# Minibinder design review: the HotDog domain of a thioesterase-like protein from Lithohypha guttulata

The surface covered by this 89-residue minibinder is a groove-like patch built from two parts of the target: the helix running from G55 to R67, and the strand running from D79 to F87. Loop residues Y49, R52, H54, L88 and K89 border it. The target is the acyl-CoA thioesterase-like N-terminal HotDog domain-containing protein from Lithohypha guttulata. All structures and outcomes below are computed predictions; none was measured in an experiment.

Target sequence: MPRPIELEMINSIPLNPNIKKPSSLAEATQLVETGPGVYEIELKPDWTYGPRSHGGYLISTVVTAARQECIKKRPDQSDTSSWTTHFLKPGVPGKAEIRTTILSSSSASTIVRAELWQNSKRCVEATVQQIKSQAPSSHVTLPGPEMNELPFHNLQRPITEEM

Starting binder sequence: RRRFVDFFDVPAFSYSRISFRDLLELISAAFSAFGPSDGATARADLTRDDGRRTLTATGSGEVDDEEEELLRASAARAERVAAEIARRQ

This is the structural model for those sequences.
């Protein structure tokens, strides 16, 4: 039972228990460019919390669009180094549009604003930083449970991690 | 009964290599309960040190009791995704 199947099963299981075969995140974040810096997406019903598309999925869509737009002009800036997202209105399954704007760009990095629009409302706004890809220099270090001591406003819980 | 959650944090994870696809899986897991309410924010930074990339992620927003439980489940999911990504290195 190899690693790719387990990862997809862990993450792609939606918070909505009525979905039996969720789409992969790759399928759910497919974009079609419909104009300069403008992308269309079909928000999938399997990536939802209740009747609304969940926030991690929405972040994934706008970050994907920002990266895709940056690479068109700066193919070497393929790493996403940071982002900040504001949730302005709920997003729901169905057609949506992502509008991107290059805010700044240099040989070192590019800053992209990406906005998800649906039904003539701006639902999500993100600012995304893209930087040059770098070669790895060391092994991955797994974190310890250093942040699970706080009450429920620290929502990280290593005790729920299982195989 | 909605409450404002001032702070939500995912443990720092360090990677020598992370594909964009795996980064999206981690992001999606970490913030799956965020987004239903106005004013919610989510922030993540990938810092670099000696070629390592350390993800830190935080979020805030108003949640009800059911959303709070889902935020806890989301954190656990993010830890499992991060562990699998690290195991694949």

In the starting model, the binder's first helix laid F20, L24, I27 and F31 against the target helix. Its third strand, from G39 to L46, paired backbone to backbone with the target strand. R48 and R53 both formed salt bridges with the target's D79. Substitutions were then tried in turn, each on the current lead, which changed only when a variant was predicted to be better.

## R to S at position 43

On the matter of R to S at position 43, predicted binding was unaffected, and the current lead stayed as it was. R43 sat on the binder's third strand, only lightly touching the target's W83 and T84. S43 rested against T84 instead. The arginine's charge had no partner there, so there was probably little to lose by removing it.

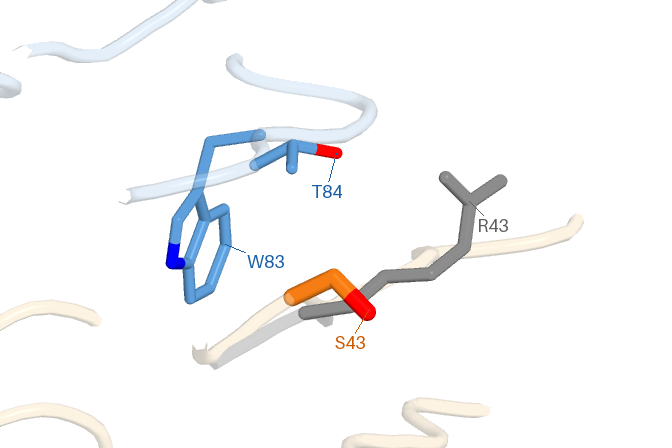
Close-up of R43S, with the old side chain in gray, the new one in orange and the target's W83 and T84 in blue. These views use one predicted model apiece and draw its polar contacts as dashes; the text counts only contacts that most of the models share.

## A to G at position 82

With A to G at position 82, the predicted hold of the binder on the target was unchanged, and the lead was kept. A82, on the second helix, had no lasting contact, and G82 came only marginally near the target's F152. Elsewhere, the binder's L70 reached L15 and its R77 hydrogen-bonded to the backbone of I13. Trading one tiny residue for another probably mattered little at this edge.

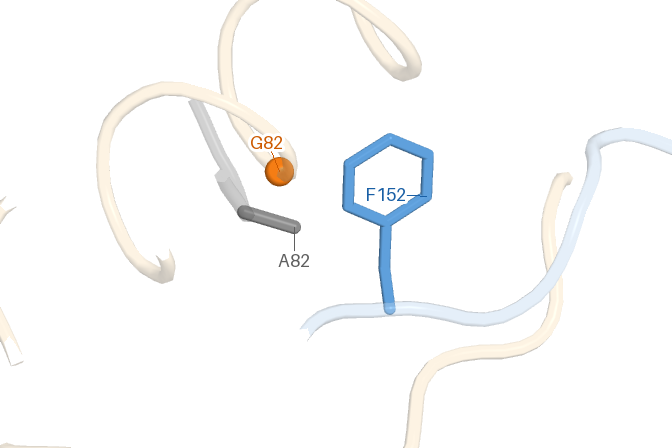
Close-up of A82G, with the target's F152.

## F to Y at position 8 and L to F at position 24

The predicted affinity conferred by F to Y at position 8 with L to F at position 24 trailed that of the current lead, so neither was carried forward. Y8, in a loop, made only slight contact with the target's R157. On the first helix, L24 had lain against S60; F24 covered both S60 and V63. Meanwhile the binder's F20 lost V63 and I27 lost I59. The larger ring may have crowded its neighbors, though the pair cannot be separated.

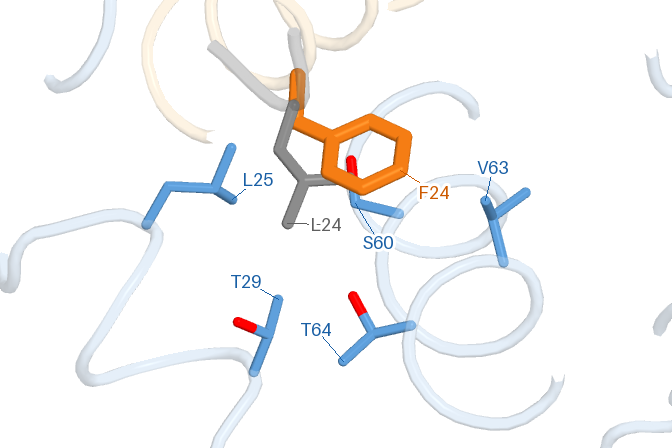
Close-up of L24F, with the target's L25, T29, S60, V63 and T64.

## D to P at position 6 and P to M at position 36

The predicted binding outcome for D to P at position 6 with P to M at position 36, measured against the current lead, was a gain, and this variant became the new lead. Position 6 touched nothing on the target before or after. In the loop ahead of the third strand, P36 had rested on Y49. M36 kept that contact, and its backbone added a hydrogen bond to R52. A long, greasy side chain suits an aromatic neighbor, which may have helped, but P6 cannot be ruled out as a contributor.

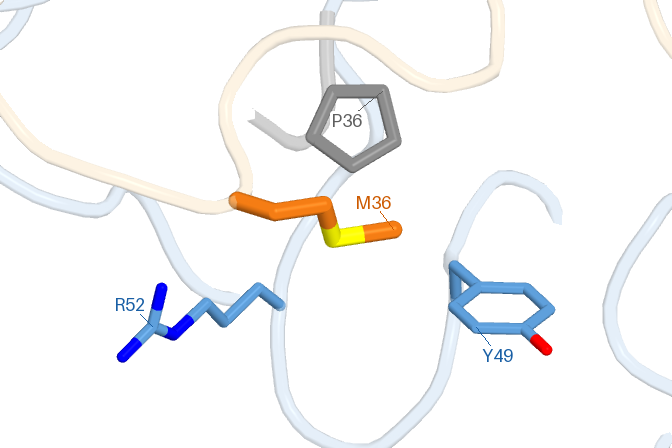
Close-up of P36M, with the target's Y49 and R52.

## M to D at position 36 and S to V at position 37

Let's talk about M to D at position 36 with S to V at position 37: together they were predicted to hurt binding, and the lead was retained. D36 still touched Y49 and formed a salt bridge with R52, in place of the methionine's backbone bond. V37 kept a slight contact with F87 but lost the one S37 had with R52. The binder's F34 also gave up its backbone bond to G55, while S32 gained one there. One likely factor is that aspartate offers Y49 less greasy surface than methionine, which the new charge pair did not offset.

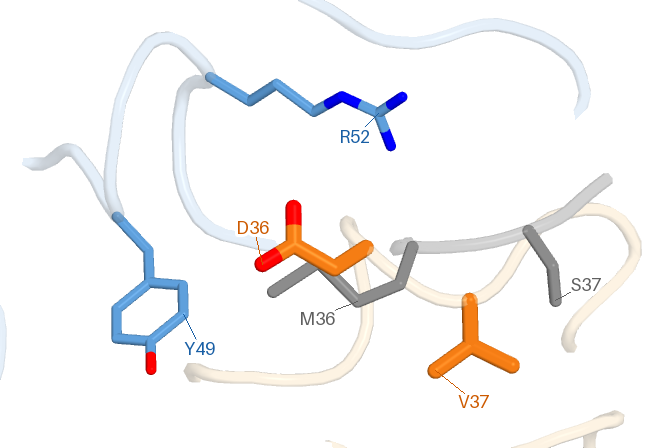
Close-up of M36D and S37V, with the target's Y49 and R52.

## F to L at position 31 and E to R at position 79

Introducing F to L at position 31 and E to R at position 79 into the binder decreased its predicted affinity for the target, and both were dropped. At the end of the first helix, L31 kept F31's backbone bond to G56 and its contact with I59. On the second helix, E79 had lain against F152, whereas R79 only grazed M147 and N148. The binder's G39 and A40 also lost their backbone bonds to F87. Leucine's smaller, non-aromatic side chain may have filled the site less well, but the pair leaves its share unknown.

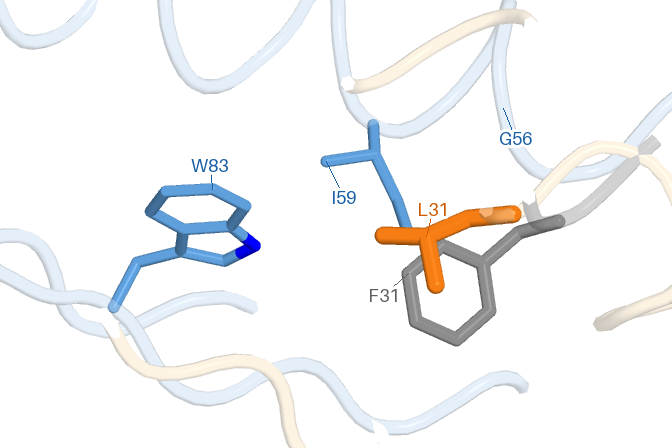
Close-up of F31L, the old binder laid onto the new pose, with the target's G56, I59 and W83.

## F to E at position 8 and T to Y at position 41

On the matter of F to E at position 8 with T to Y at position 41, predicted binding suffered, and the lead stood. Position 8 had no lasting contact in either form. On the third strand, T41 had both touched H86 and hydrogen-bonded to it; Y41 kept the touch and lost the bond. M36 picked up H54. Tyrosine's bulk may have cost T41's compact fit, though E8 remains a possible cause.

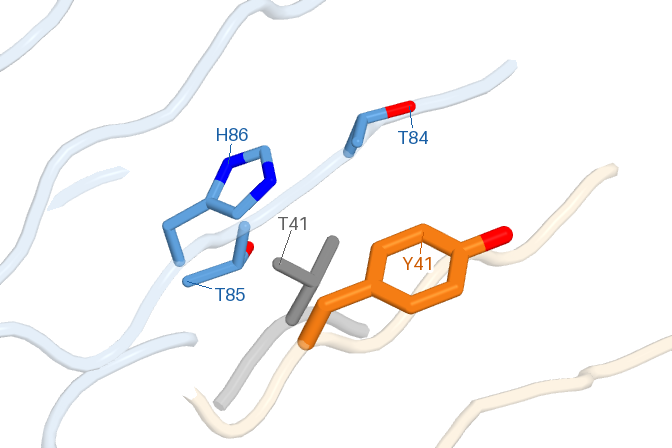
Close-up of T41Y, with the target's T84, T85 and H86.

## E to V at position 66 and E to W at position 79

With E to V at position 66 and E to W at position 79, the binder's predicted hold on the target loosened, and the lead was unchanged. Both positions lie on the second helix. E66 had been marginally near Y49, and V66 touched nothing. W79 spread over F152, H153 and L155, more than E79 had covered. Yet A40 lost its packing against F87, and T41 its hydrogen bond to H86. Added aromatic surface evidently did not guarantee a better prediction, and the contacts do not show which substitution was responsible.

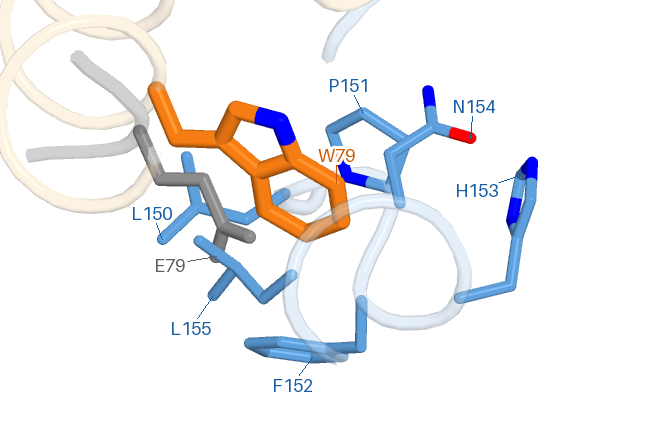
Close-up of E79W, with the target's L150, P151, F152, H153, N154 and L155.

## D to E at position 38

The predicted affinity conferred by D to E at position 38 exceeded that of the current lead, so E38 was carried forward. D38, in the loop entering the third strand, had only brushed F87, L88, K89 and P90. E38 settled against L88 and K89 and formed a salt bridge with K89. The likely reason is simple: glutamate carries the same negative charge on a longer side chain, so it could reach the lysine.

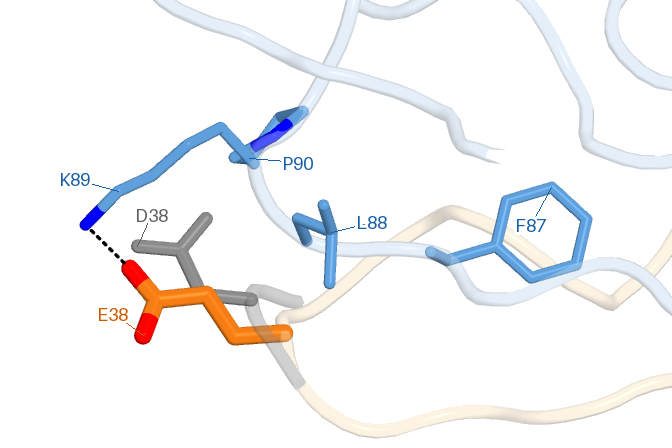
Close-up of D38E, with the target's F87, L88, K89 and P90.

## F to W at position 13 and S to G at position 14

The predicted binding outcome for F to W at position 13 with S to G at position 14, against the current lead, was a loss, and neither was kept. Both sit on the binder's second strand. F13 had no steady contact in this lead, while W13 lay against P143. S14's light touches on M147 and E149 gave way to equally light ones on T141 and L142. The contacts do not explain the loss.

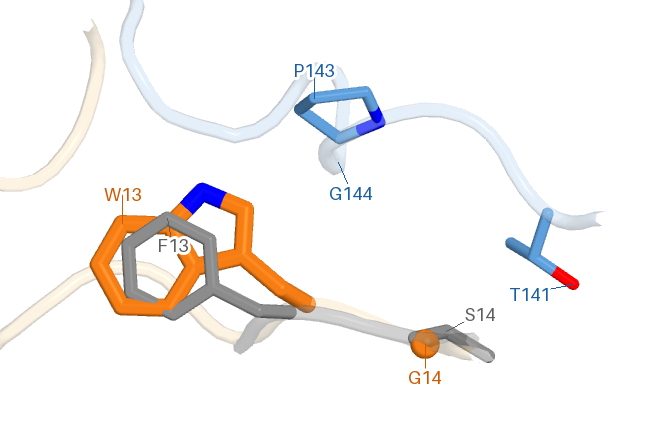
Close-up of F13W and S14G, the old binder laid onto the new pose, with the target's T141, P143 and G144.

## F to Y at position 20 and E to D at position 66

Let's talk about F to Y at position 20 with E to D at position 66: the pair was predicted to hurt binding badly, and the lead remained. On the first helix, F20 lay across V63, T64 and R67. Y20 kept V63 and R67 and hydrogen-bonded to T64, both to its side chain and to its backbone. On the second helix, E66 lost its hydrogen bond to Y49 on becoming the shorter D66. Tyrosine's added polarity may suit this greasy contact poorly, but the lost E66 bond could matter as much.

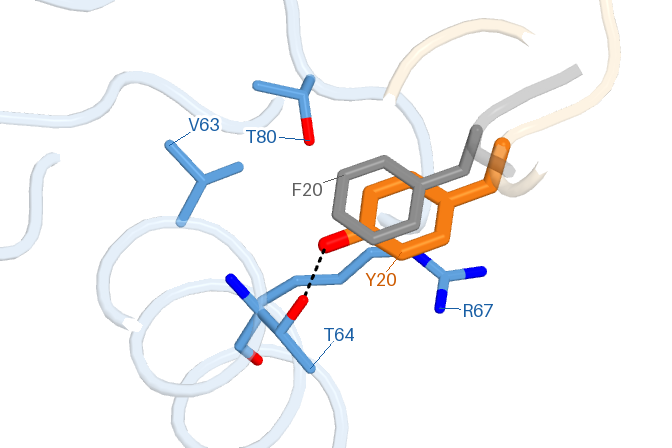
Close-up of F20Y, with the target's V63, T64, R67 and T80.

## S to L at position 28 and E to L at position 68

Introducing S to L at position 28 and E to L at position 68 into the binder decreased its predicted affinity, and the lead was kept. S28, on the first helix, lightly touched six target residues, among them W47, G56 and Y57. L28 pressed on N11, W47 and Y57. L68, on the second helix, gained only a faint contact with I159. T41 lost its hydrogen bond to H86. Leucine may have been too large for the crowded spot that serine occupied, though L68 came with it.

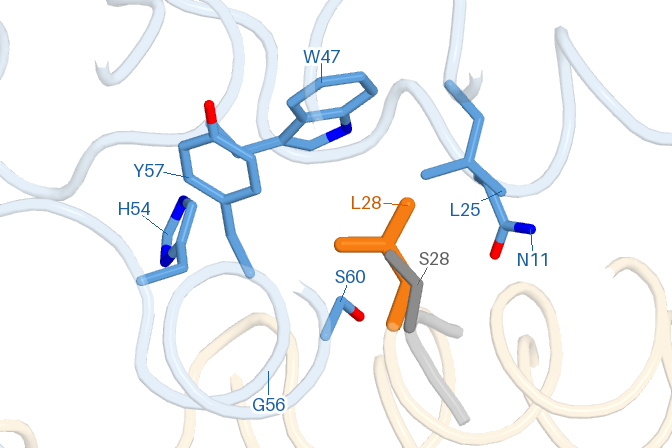
Close-up of S28L, with the target's N11, L25, W47, H54, G56, Y57 and S60.

## A to T at position 40 and E to W at position 84

On the matter of A to T at position 40 with E to W at position 84, predicted binding suffered, and both were set aside. On the third strand, T40 held A40's backbone bond to F87 but lost the packing against it. Near the end of the second helix, W84 gained P4, L7 and I10, plus a contact and hydrogen bond with E6, where E84 had only skimmed I5. Threonine's extra size and polarity may have disturbed the strand contact; the tryptophan's many new contacts did not rescue the pair.

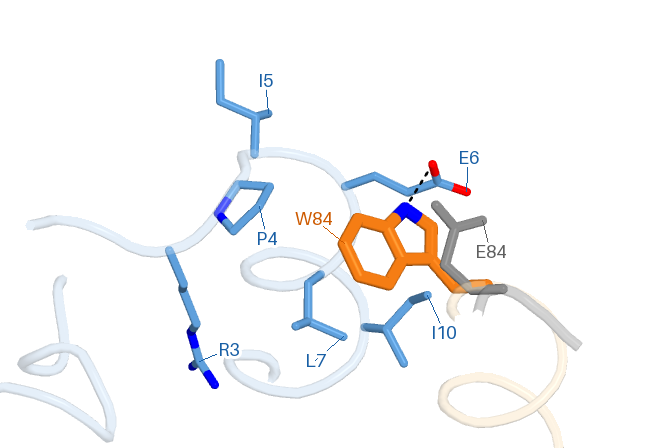
Close-up of E84W, with the target's R3, P4, I5, E6, L7 and I10.

## E to R at position 79

With E to R at position 79 alone, the binder's predicted hold on the target loosened, and E79 stayed. In this lead E79 lay against L150; R79 moved to M147. This variant isolated the substitution, so arginine itself was unfavorable here. The contacts show no charged partner for either side chain and leave the reason open.

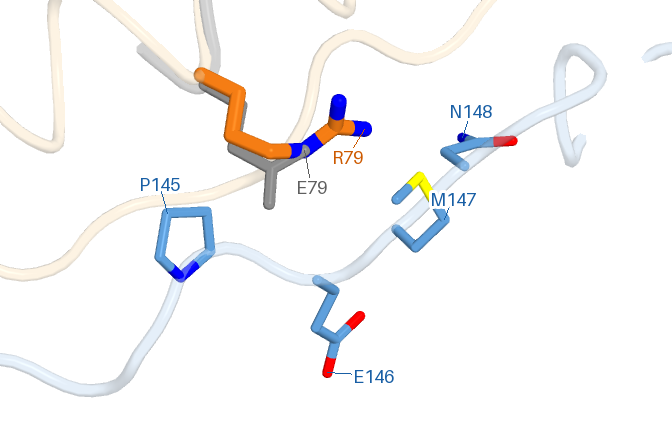
Close-up of E79R, the old binder laid onto the new pose, with the target's P145, E146, M147 and N148.

## L to H at position 24 and R to A at position 80

The predicted affinity conferred by L to H at position 24 with R to A at position 80 trailed that of the current lead by a wide margin, so the lead was unchanged. H24 hydrogen-bonded to S60 and touched both S60 and V63, where L24 had covered S60 alone. R80 had no steady contact, and A80 came only slightly near I10. Histidine, like the phenylalanine tried earlier, put a ring where leucine had been, and its polarity may have added to the cost.

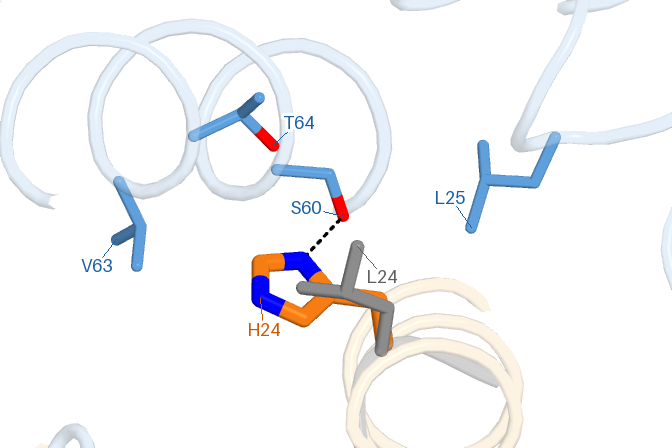
Close-up of L24H, with the target's L25, S60, V63 and T64.

## G to L at position 35 and L to K at position 71

The predicted binding outcome for G to L at position 35 with L to K at position 71, against the current lead, was a large loss, and neither was adopted. In the loop before the third strand, G35 lay close to G55, F87 and P90; L35 only skimmed Y49. Position 71 made no steady contact in either form. E38 lost L88, K89 and its salt bridge. Leucine's bulk may have pushed the loop away, though K71 cannot be excluded.

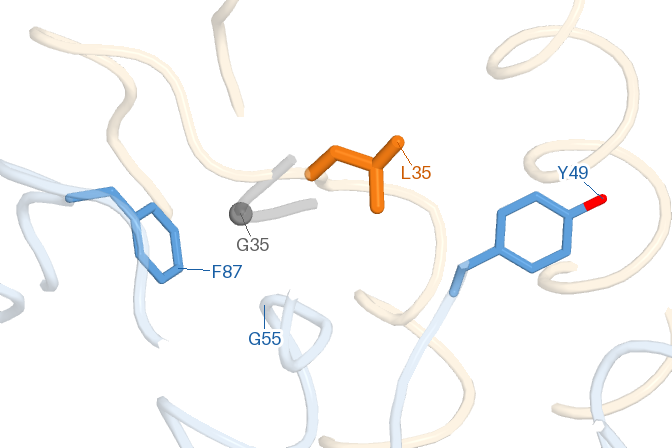
Close-up of G35L, with the target's Y49, G55 and F87.

## A to T at position 12 and A to V at position 30

Let's talk about A to T at position 12 with A to V at position 30: they were predicted to help binding, and the variant became the new lead. T12, in a loop, gained a faint contact with P151. V30, on the first helix, touched nothing on the target. The binder's L55 came to rest on W83. These small changes do not fully explain the gain, nor show which substitution supplied it.

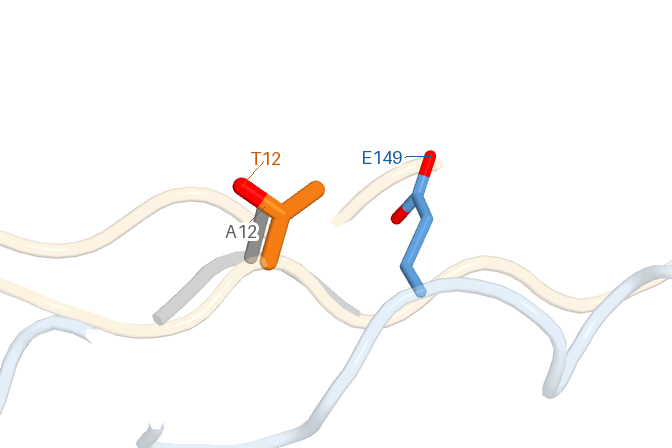
Close-up of A12T, with the target's E149.

## The final design

The last lead was the overall best, predicted to bind far better than the start. It carried D6P, A12T, A30V, P36M and D38E.

Final binder sequence: RRRFVPFFDVPTFSYSRISFRDLLELISAVFSAFGMSEGATARADLTRDDGRRTLTATGSGEVDDEEEELLRASAARAERVAAEIARRQ

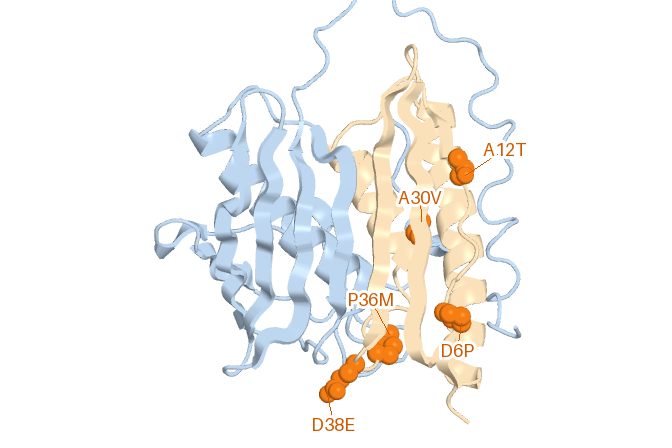
The whole final complex, target in pale blue and binder in pale orange, with the side chains that differ from the start shown as orange spheres.

## What this target wants from a binder

The predictions favor a greasy first helix against the target helix, with F20 on V63, T64 and R67, L24 by S60, and I27 and F31 on I59. Both ring replacements at position 24 fared worse, as did F20Y and F31L, but always alongside another change. Polar groups here won hydrogen bonds without winning a better prediction.

The third strand should keep its backbone pairing with S81 to F87, using small side chains at A40 and T41. G35 and S28 also appear to favor staying small, though each was tested only in a pair. R48 and R53 keep positive charge facing D79.

Around the rim, the clearest lesson is at position 38, where a glutamate long enough to reach K89 was favored on its own. Position 36 favored methionine by Y49 over aspartate, with some doubt because of accompanying changes. On the second helix, E66 bonded to Y49 and is best kept, while arginine at position 79 should be avoided. Above all, extra contacts were a poor guide by themselves: W79, W84 and Y20 all gained some, in variants predicted to be worse.